Designing a minibinder against imidazoleglycerol-phosphate dehydratase

The target is imidazoleglycerol-phosphate dehydratase from Roseobacteraceae, possibly one domain of it: MLAMSDTCSDALQRMGAPLLGGALILALWTSLADAASPEGTWHTEPDQKGQTAYVVAKPCGDALCGTMTRAFDANGNEINHPNVGKRLFWGMVPEEGVYVGRAYVPAKDREYPGTLRVQGNTMKVQGCLGPICQSQTWSRVD

The starting binder is: QLDLFGGKIDFLVYDLEELEKMKYHQIRPGDFNTEDEIIHYVFGKEELSEEKRKKIKEEFKEYVEAFDLTPEQMVQVLFILIKKYQ

Predicted structure:
């Protein structure tokens, strides 16, 4: 058989194609491995002053990162806030139905192991240390 | 300051139901003014060696610095740590 090595390389790229017959395991595996993507623009919960922000989650290398792009006061008016432009999470990769990586909390000036769990138009954003987690639920903007 | 993770506290404890049954009804808002009062209260409820008390207090202090815990949540964390170091 001619050029079998090239054909083998093409066959490896067909992992999405073998969904018929013996590909049921692969389809189940992709369904079990895929978490809903956090990519997009999210509106945070209000803080103690009623302030909120938009956070844009997008690819950064082989992972997802989130950056605060806009901030708002308690009346919904956009404000200049020193945290605008800061990366709030990074290294987010899918793992067991969620995205797992690192998160930064400006109020504590501290980073934590973090998770993102998307459910439709909401995302649970969670930072943990040991047995303790804190979370918010963000709303999809786009 | 925008506090993106300063929200609802959740605990990753497989025996939380047992913990709830044992201690939750004993804490009221305003019963304690300091971390030391809370530590004294919880340590008085349990038989703990000095070594376990030291380990639990050190780890508890880290969590108090990392999170904005209420007095009730501080009690919950201390019991979780007691369970961990049994």
């Amino acid at each position: 058989m001619l050029a079998m090595s090239d054909t083998c390389s093409d066959a490896l790229q067909r992992m999405g194609a073998p969904l018929l017959g013996g590909a049921l395991i692969l389809a189940l595996w992709t369904s079990l491995a895929d978490a809903a993507s956090p990519e997009g623009t999210w509106h945070t919960e209000p803080d103690q002053k009623g302030q909120t922000a938009y956070v844009v989650a997008k690819p950064c290398g082989d992972a997802l990162c989130g950056t605060m792009t806009r901030a708002f006061d308690a009346n919904g008016n956009e404000i200049n806030h020193p945290n605008v432009g800061k990366r709030l999470f990074w290294g987010m990769v899918p793992e067991e139905g969620v995205y797992v990586g690192r998160a930064y909390v400006p109020a504590k000036d501290r980073e934590y192991p973090g998770t993102l769990r998307v459910q439709g138009n909401t995302m649970k954003v969670q930072g943990c240390l040991g047995p303790i987690c804190q979370s918010q639920t963000w709303s999809r903007v786009d | 300051q925008l506090d993106l993770f300063g929200g609802k506290i959740d605990f990753l404890v497989y025996d939380l139901e047992e913990l709830e049954k044992m201690k939750y009804h004993q804490i009221r808002p305003g019963d304690f003014n300091t971390e030391d009062e809370i530590i004294h209260y919880v340590f008085g409820k349990e038989e703990l060696s000095e070594e376990k008390r030291k380990k639990i207090k050190e780890e508890f202090k880290e969590y108090v610095e990392a999170f904005d815990l209420t007095p009730e949540q501080m009690v919950q964390v201390l019991f979780i740590l007691i369970k961990k170091y049994q």

All structures and binding effects described here are predicted by computation, not measured.

Trial 1. The starting binder is the reference until a variant improves on it. What happens on changing its leucine 4 to valine, phenylalanine 67 to tyrosine and aspartate 68 to arginine? Leu4 touches target Thr44, Leu88 and Trp138, Phe67 lies against target Tyr112, Leu129, Ile132 and Gln134, and Asp68 forms a salt bridge with target Lys108.

Prediction: The edits are computed to be strongly unfavorable, and no reliable bound arrangement emerges. Arginine may repel target Lys108, but any of the three could be responsible.

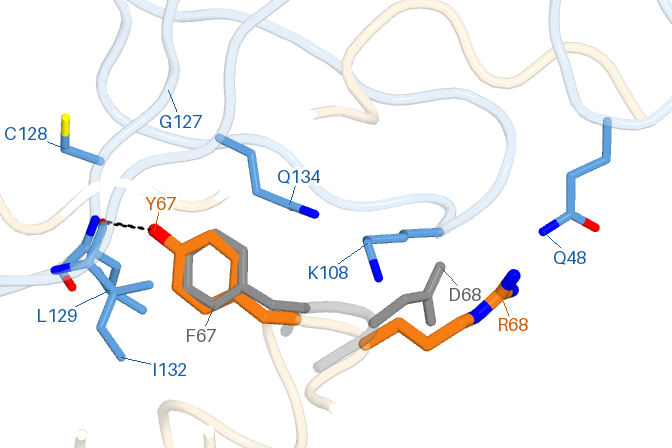
Phenylalanine 67 to tyrosine and aspartate 68 to arginine near target Lys108 and Leu129, with old side chains gray, new ones orange and target residues blue. Here and below, any dashes link polar atoms that lie close in one sampled model; only those that persist from model to model count as bonds in the text.

Trial 2. What about phenylalanine 67 to asparagine alone? The binder's ring sits among target Tyr112, Leu129, Ile132 and Gln134.

Prediction: This variant is predicted to bind far more weakly and cannot be placed with confidence. A small polar amide probably cannot replace a ring on this largely hydrophobic patch.

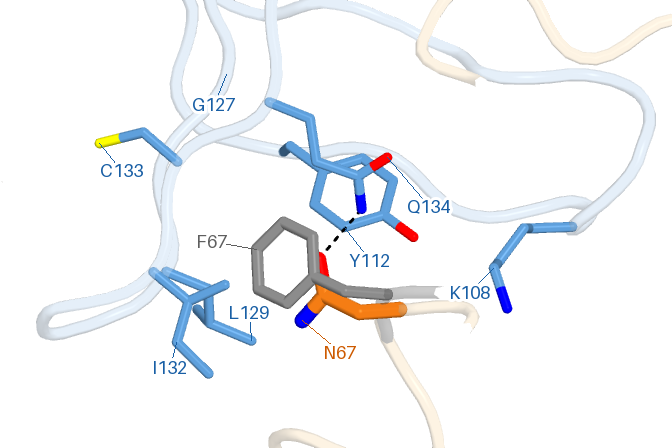
Phenylalanine 67 to asparagine, with target Tyr112, Leu129 and Ile132.

Trial 3. How does the binder respond to tyrosine 63 to histidine and alanine 66 to methionine? Tyr63 covers target Leu129, Pro131 and Ile132, while Ala66 touches target Arg110 and hydrogen-bonds through its backbone to target Tyr112.

Prediction: The pair is predicted to diminish binding greatly, leaving no dependable model of the complex. Histidine may be too polar for that surface, or methionine may fit poorly.

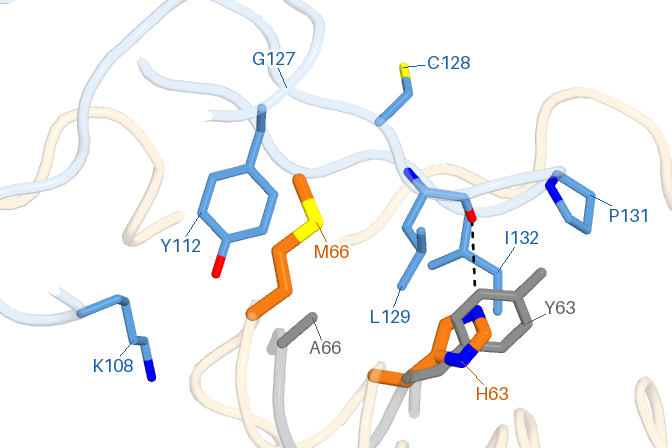
Tyrosine 63 to histidine and alanine 66 to methionine, near target Tyr112, Leu129 and Pro131.

Trial 4. What follows from phenylalanine 11 to histidine and aspartate 68 to asparagine? These binder residues meet target Ile132 and Lys108, respectively.

Prediction: Weaker binding is expected. His11 keeps no stable contact, and Asn68 only grazes target Gln134. Despite new packing by binder Val13 and Tyr14, backbone bonds to target Ser135 and Pro131 disappear. Losing a hydrophobic contact and a salt bridge together may loosen the binder's strand.

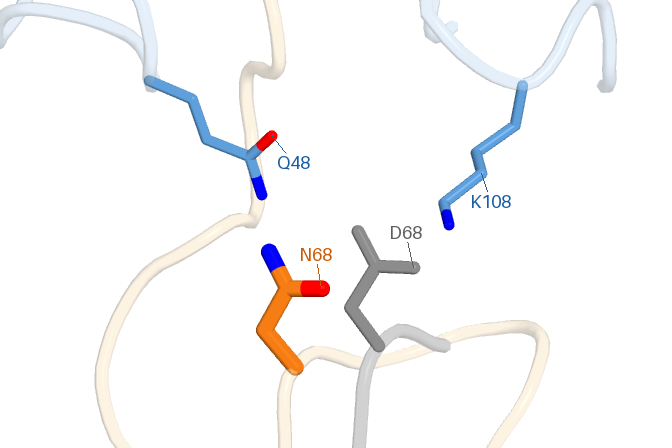
Aspartate 68 to asparagine, with target Gln48 and Lys108.

Trial 5. Does aspartate 3 to glycine matter? This binder loop residue rests on target Ala107, and its backbone bonds to target Gln136.

Prediction: The edit is computed to be about neutral and is not kept. Gly3 makes a backbone bond with target Ala107. Binder Leu2 gains contacts while Gln1 and Leu4 lose some, suggesting an even trade within an adaptable loop.

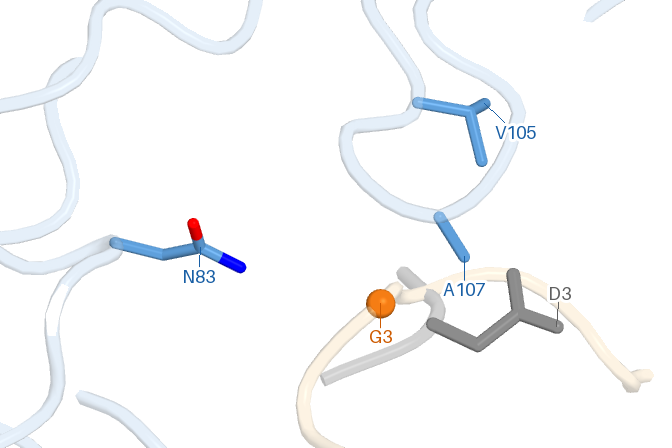
Aspartate 3 to glycine, with target Asn83, Val105 and Ala107.

Trial 6. What comes of phenylalanine 5 to tyrosine, isoleucine 9 to phenylalanine and alanine 66 to arginine? Binder Phe5 contacts a target patch including Val105 and Val125, Ile9 touches target Gln134, and Ala66 meets target Arg110 and Tyr112.

Prediction: The combination is computed to be highly unfavorable, with no trustworthy placement. All three side chains grow, so crowding is plausible, as is repulsion from target Arg110.

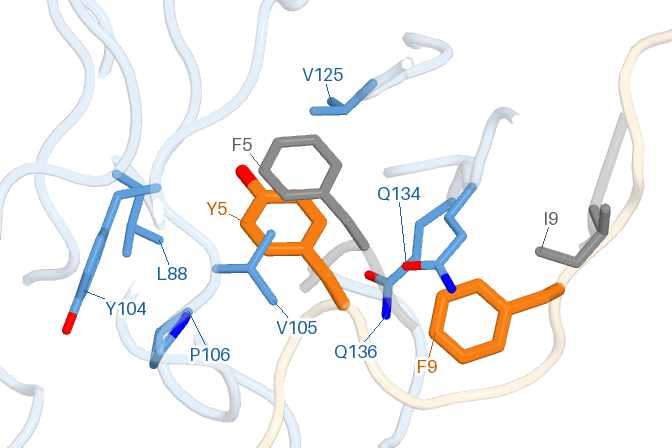
Phenylalanine 5 to tyrosine and isoleucine 9 to phenylalanine, near target Val105, Val125 and Gln134.

Trial 7. How do leucine 12 to methionine, glutamate 62 to aspartate and alanine 66 to phenylalanine fare? Binder Leu12 lies on target Pro131 and Cys133, Glu62 pairs with target Arg110 and touches Leu129, and Ala66 bonds to target Tyr112.

Prediction: They are predicted to diminish binding. Met12 preserves the old contacts, but the shorter Asp62 loses the salt bridge. Phe66 leans on target Tyr112 and Leu129 without the backbone bond. The lost polar links may outweigh the added packing.

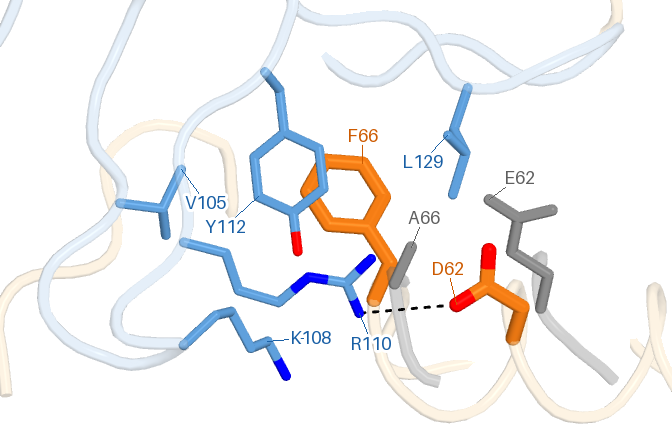
Alanine 66 to phenylalanine and glutamate 62 to aspartate, near target Arg110, Tyr112 and Leu129.

Trial 8. What about aspartate 10 to arginine with valine 13 to alanine? On the binder's strand, Asp10 forms a salt bridge with target Lys124 and a backbone bond with target Cys133. Val13 has no lasting target contact.

Prediction: The variant is predicted to bind more tightly and becomes the reference. Arg10 keeps the backbone bond and adds a hydrogen bond to target Gln126, while Ala13 stays unengaged. The longer reach may offset the like charge of target Lys124, though neither edit is tested alone.

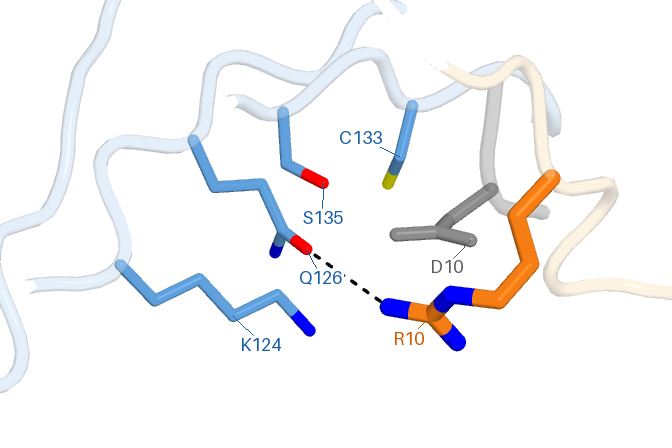
Aspartate 10 to arginine, with target Lys124, Gln126 and Cys133.

Trial 9. What do aspartate 3 to histidine and glycine 7 to glutamine do? Binder Asp3 bonds through its backbone to target Gln136, and Gly7 brushes target Gln134 and Ser135.

Prediction: Together they are computed to be unfavorable. His3 retains the bond and touches target Ala107, while Gln7 has no steady partner. The contacts explain little, although the loop may need glycine's flexibility at position 7.

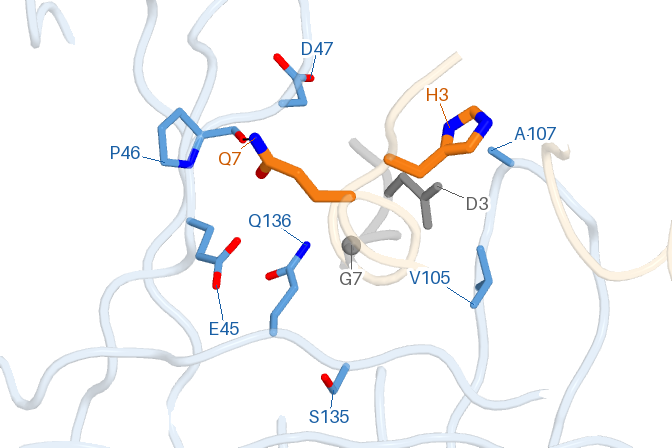
Aspartate 3 to histidine and glycine 7 to glutamine, near target Ala107, Ser135 and Gln136.

Trial 10. How does the binder take glycine 6 to asparagine, arginine 10 to glutamate and valine 77 to threonine? Gly6 skims target Gln134 and Gln136, Arg10 bonds to target Gln126 beside Lys124, and Val77 touches target Ile132.

Prediction: These edits are predicted to boost binding, and all enter the reference. Glu10 restores the salt bridge to target Lys124 while still reaching Gln126, so it plausibly combines suitable length and charge. Asn6 touches target Asp47 and makes a backbone bond to Gln136, and Thr77 stays on target Ile132. The credit cannot be divided among them.

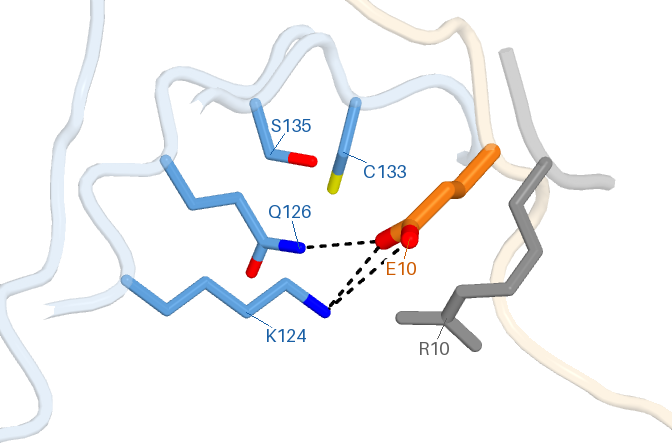
Arginine 10 to glutamate, with target Lys124, Gln126 and Cys133.

Trial 11. What results from glutamine 1 to methionine, leucine 2 to isoleucine and tyrosine 63 to phenylalanine? Binder Gln1 touches target Ala107, Leu2 nestles among target residues including Met68 and His81, and Tyr63 spans target Leu129 through Ile132.

Prediction: Much weaker binding is predicted. Met1 moves to target His81, Ile2 loses target His81 and Asn83, and Phe63 loses target Gly130 and Pro131. Binder Phe67 also leaves target Tyr112. Exact shape seems to matter here, and a new salt bridge from binder Glu65 to target Arg110 apparently cannot compensate.

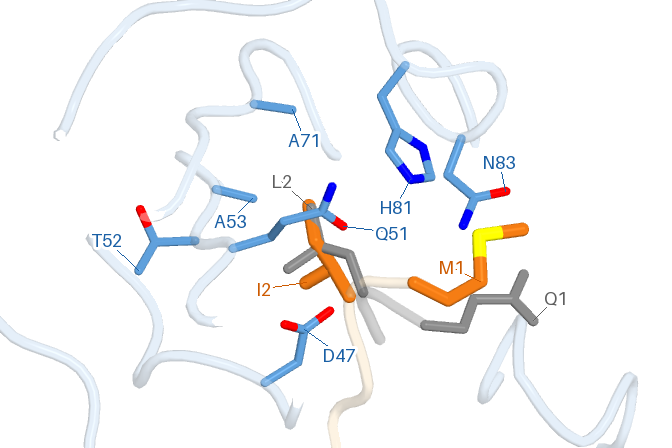
Leucine 2 to isoleucine and glutamine 1 to methionine, near target Gln51, His81 and Asn83.

Trial 12. What is the effect of aspartate 3 to tryptophan, lysine 8 to serine and isoleucine 9 to valine? Binder Asp3 touches target Val105 and Ala107, Lys8 pairs backbones with target Ser135, and Ile9 contacts target Ile132 and Gln134.

Prediction: The set is computed to be unfavorable. Ser8 keeps the backbone bond, but Trp3 loses target Ala107 and the shorter Val9 misses target Ile132. Thinner packing is a possible cause.

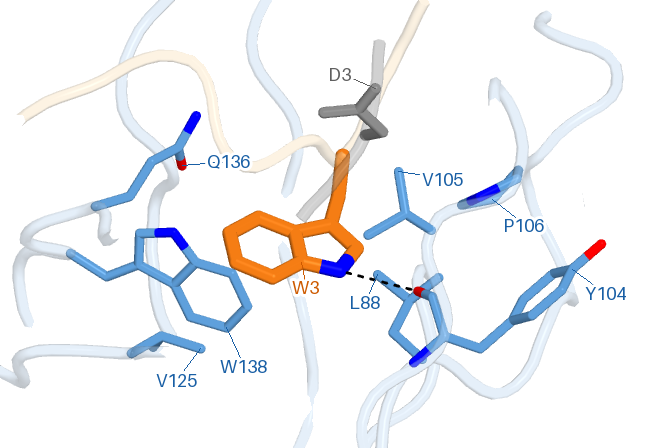
Aspartate 3 to tryptophan, with target Val105, Pro106 and Gln136.

Trial 13. What happens with phenylalanine 5 to glycine alone? The binder's Phe5 contacts target Ala103, Val105, Val125, Gln126, Gly127 and Gln134.

Prediction: The edit is predicted to boost binding and joins the reference. Gly5 retains only a backbone bond to target Gln134. Binder Asp3 gains hydrogen bonds to target Ala107 and Gln136, and Leu4 now meets target Gln134. Removing the ring may let the loop settle more comfortably, a reminder that a residue with many contacts can still carry a cost.

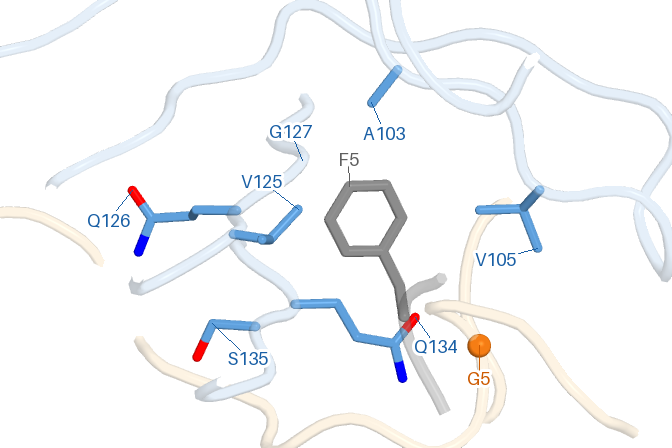
Phenylalanine 5 to glycine, with target Val105, Val125 and Gln134.

Trial 14. How do leucine 2 to glutamate, lysine 8 to leucine and aspartate 68 to glutamate perform? Binder Leu2 sits by target Ala53, Met68 and His81, Lys8 bonds to target Ser135, and Asp68 pairs with target Lys108.

Prediction: Modelled binding falls sharply, and the binder's position becomes uncertain. Placing a charge in leucine's partly nonpolar site is one likely cost.

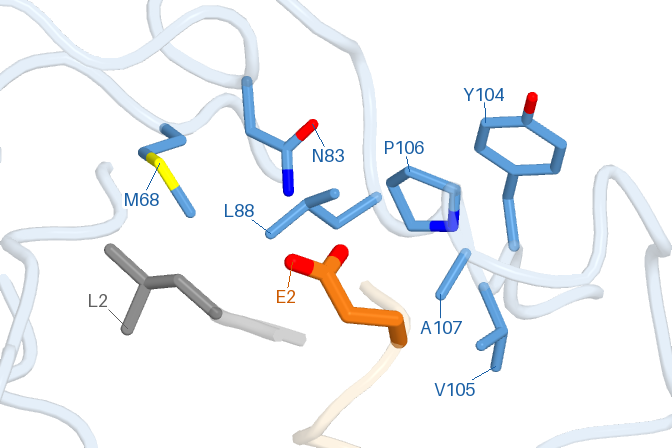
Leucine 2 to glutamate, overlaid on the reference pose, with target Met68, Asn83 and Leu88.

Trial 15. What about glutamate 10 to leucine, glutamate 62 to leucine and alanine 66 to lysine? Binder Glu10 engages target Lys124 and Gln126, Glu62 touches target Leu129, and Ala66 lies against target Arg110 and Tyr112.

Prediction: This variant is predicted to bind far more weakly, with no convincing complex. Leucine cannot make Glu10's side-chain bonds, and lysine may be repelled by target Arg110.

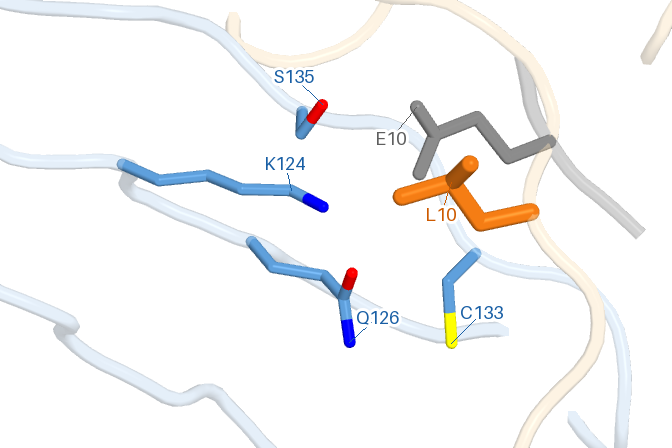
Glutamate 10 to leucine, with target Lys124 and Gln126.

Trial 16. How does aspartate 3 to glycine behave in the current reference? Binder Asp3 now touches target Val105 and Pro106 and hydrogen-bonds to target Ala107 and Gln136.

Prediction: Computed binding is essentially unchanged, so the reference stands. Gly3 keeps only the bond to target Gln136, but binder Gly5 and Asn6 gain hydrogen bonds and Leu4 shifts to target Trp138. Again the loop appears to compensate.

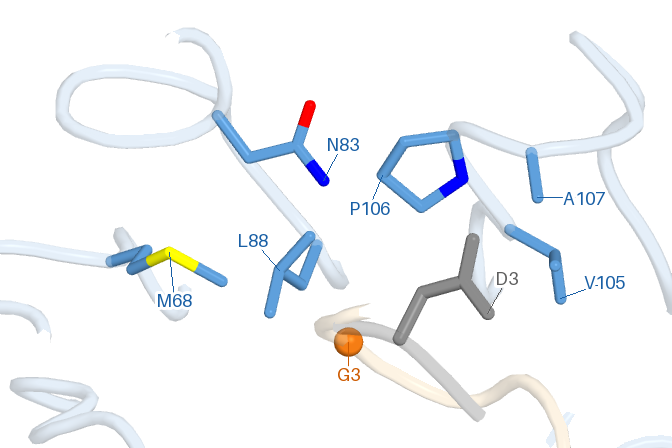
Aspartate 3 to glycine, with target Val105, Pro106 and Ala107.

Trial 17. What follows from leucine 12 to arginine and methionine 74 to leucine? Binder Leu12 rests on target Pro131 and Cys133, while Met74 makes no regular contact.

Prediction: The pair is computed to be roughly neutral and is not carried forward. Arg12 keeps the old contacts, touches target Cys128 and bonds to the backbone of target Gly130, while Leu74 remains uninvolved. The cost of immobilizing arginine may cancel those gains.

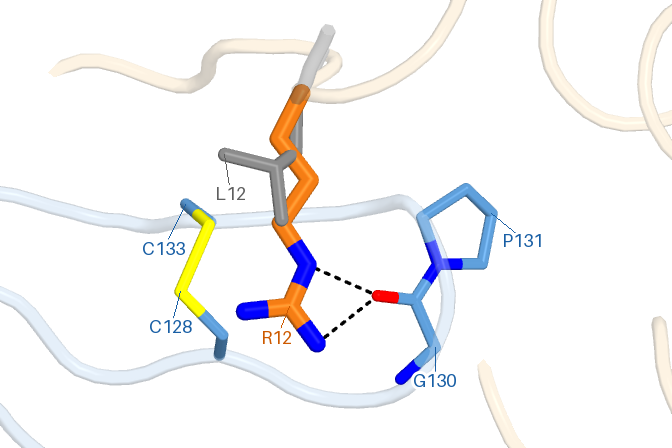
Leucine 12 to arginine, with target Cys128, Gly130 and Pro131.

Trial 18. What comes of leucine 2 to lysine, glutamate 10 to asparagine and phenylalanine 67 to serine? Binder Leu2 contacts target Met68 and His81, Glu10 pairs with target Lys124, and Phe67 covers target Tyr112, Leu129 and Ile132.

Prediction: The edits are predicted to diminish binding severely, and no credible pose remains. Losing the ring might suffice, as trial 2 suggests, though the other edits could add to the damage.

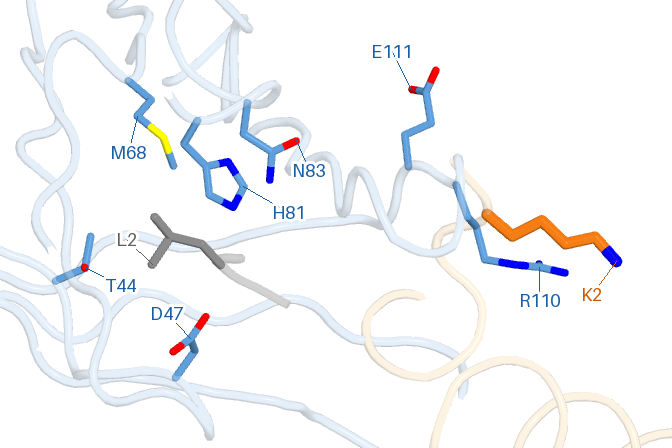
Leucine 2 to lysine, overlaid on the reference pose, with target Asp47, Met68 and His81.

Trial 19. How does the binder respond to leucine 2 to arginine, lysine 8 to leucine and threonine 77 to aspartate? Leu2 lies against target Met68 and His81, Lys8 pairs backbones with target Ser135, and Thr77 touches target Ile132.

Prediction: The result is computed to be very unfavorable, with no clear binding geometry. Two packing residues become charged, which probably makes them costly to shield from water.

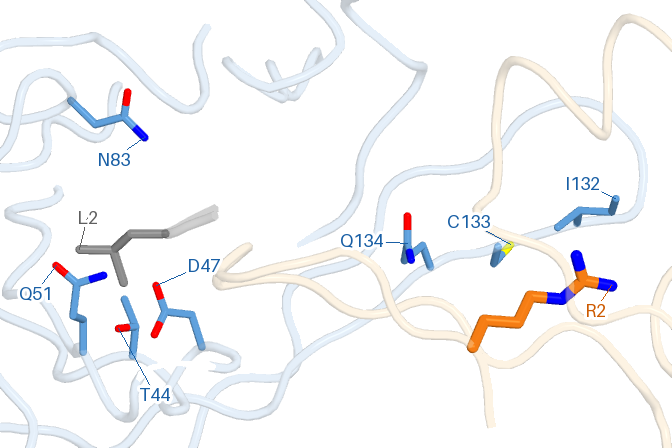
Leucine 2 to arginine, overlaid on the reference pose, with target Asp47, Gln51 and Asn83.

The best design comes from trial 13 and is predicted to bind far more tightly than the start, with a confidently modelled interface. It carries phenylalanine 5 to glycine, glycine 6 to asparagine, aspartate 10 to glutamate, valine 13 to alanine and valine 77 to threonine: QLDLGNGKIEFLAYDLEELEKMKYHQIRPGDFNTEDEIIHYVFGKEELSEEKRKKIKEEFKEYVEAFDLTPEQMVQTLFILIKKYQ

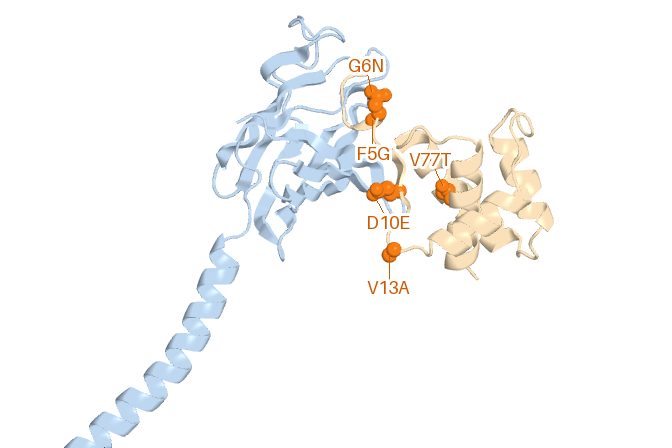
The final complex, with the target pale blue, the binder pale orange and side chains that differ from the start as orange spheres.

The predictions favor a binder whose residues 8, 10 and 12 pair backbones with target Ser135, Cys133 and Pro131, with glutamate at 10 reaching both target Lys124 and Gln126. Beside this strand, they favor Tyr63 and Phe67 over the hydrophobic surface around target Leu129 and Ile132, supported by binder Ile9 and Phe11. In the binder's opening loop, they favor leucine at 2 and glycine at 5. Near target Lys108 and Arg110, they favor a small Ala66 and an acidic Asp68. Binder positions 3 and 12 tolerate some change.

The evidence is clearest for binder Phe67 and Gly5, where single edits isolate the effect, while most other preferences rest on combined edits. With that caution, the predictions argue against small polar residues at 67, charge at 2, bulky residues at 66, and replacing Tyr63 even with a close relative.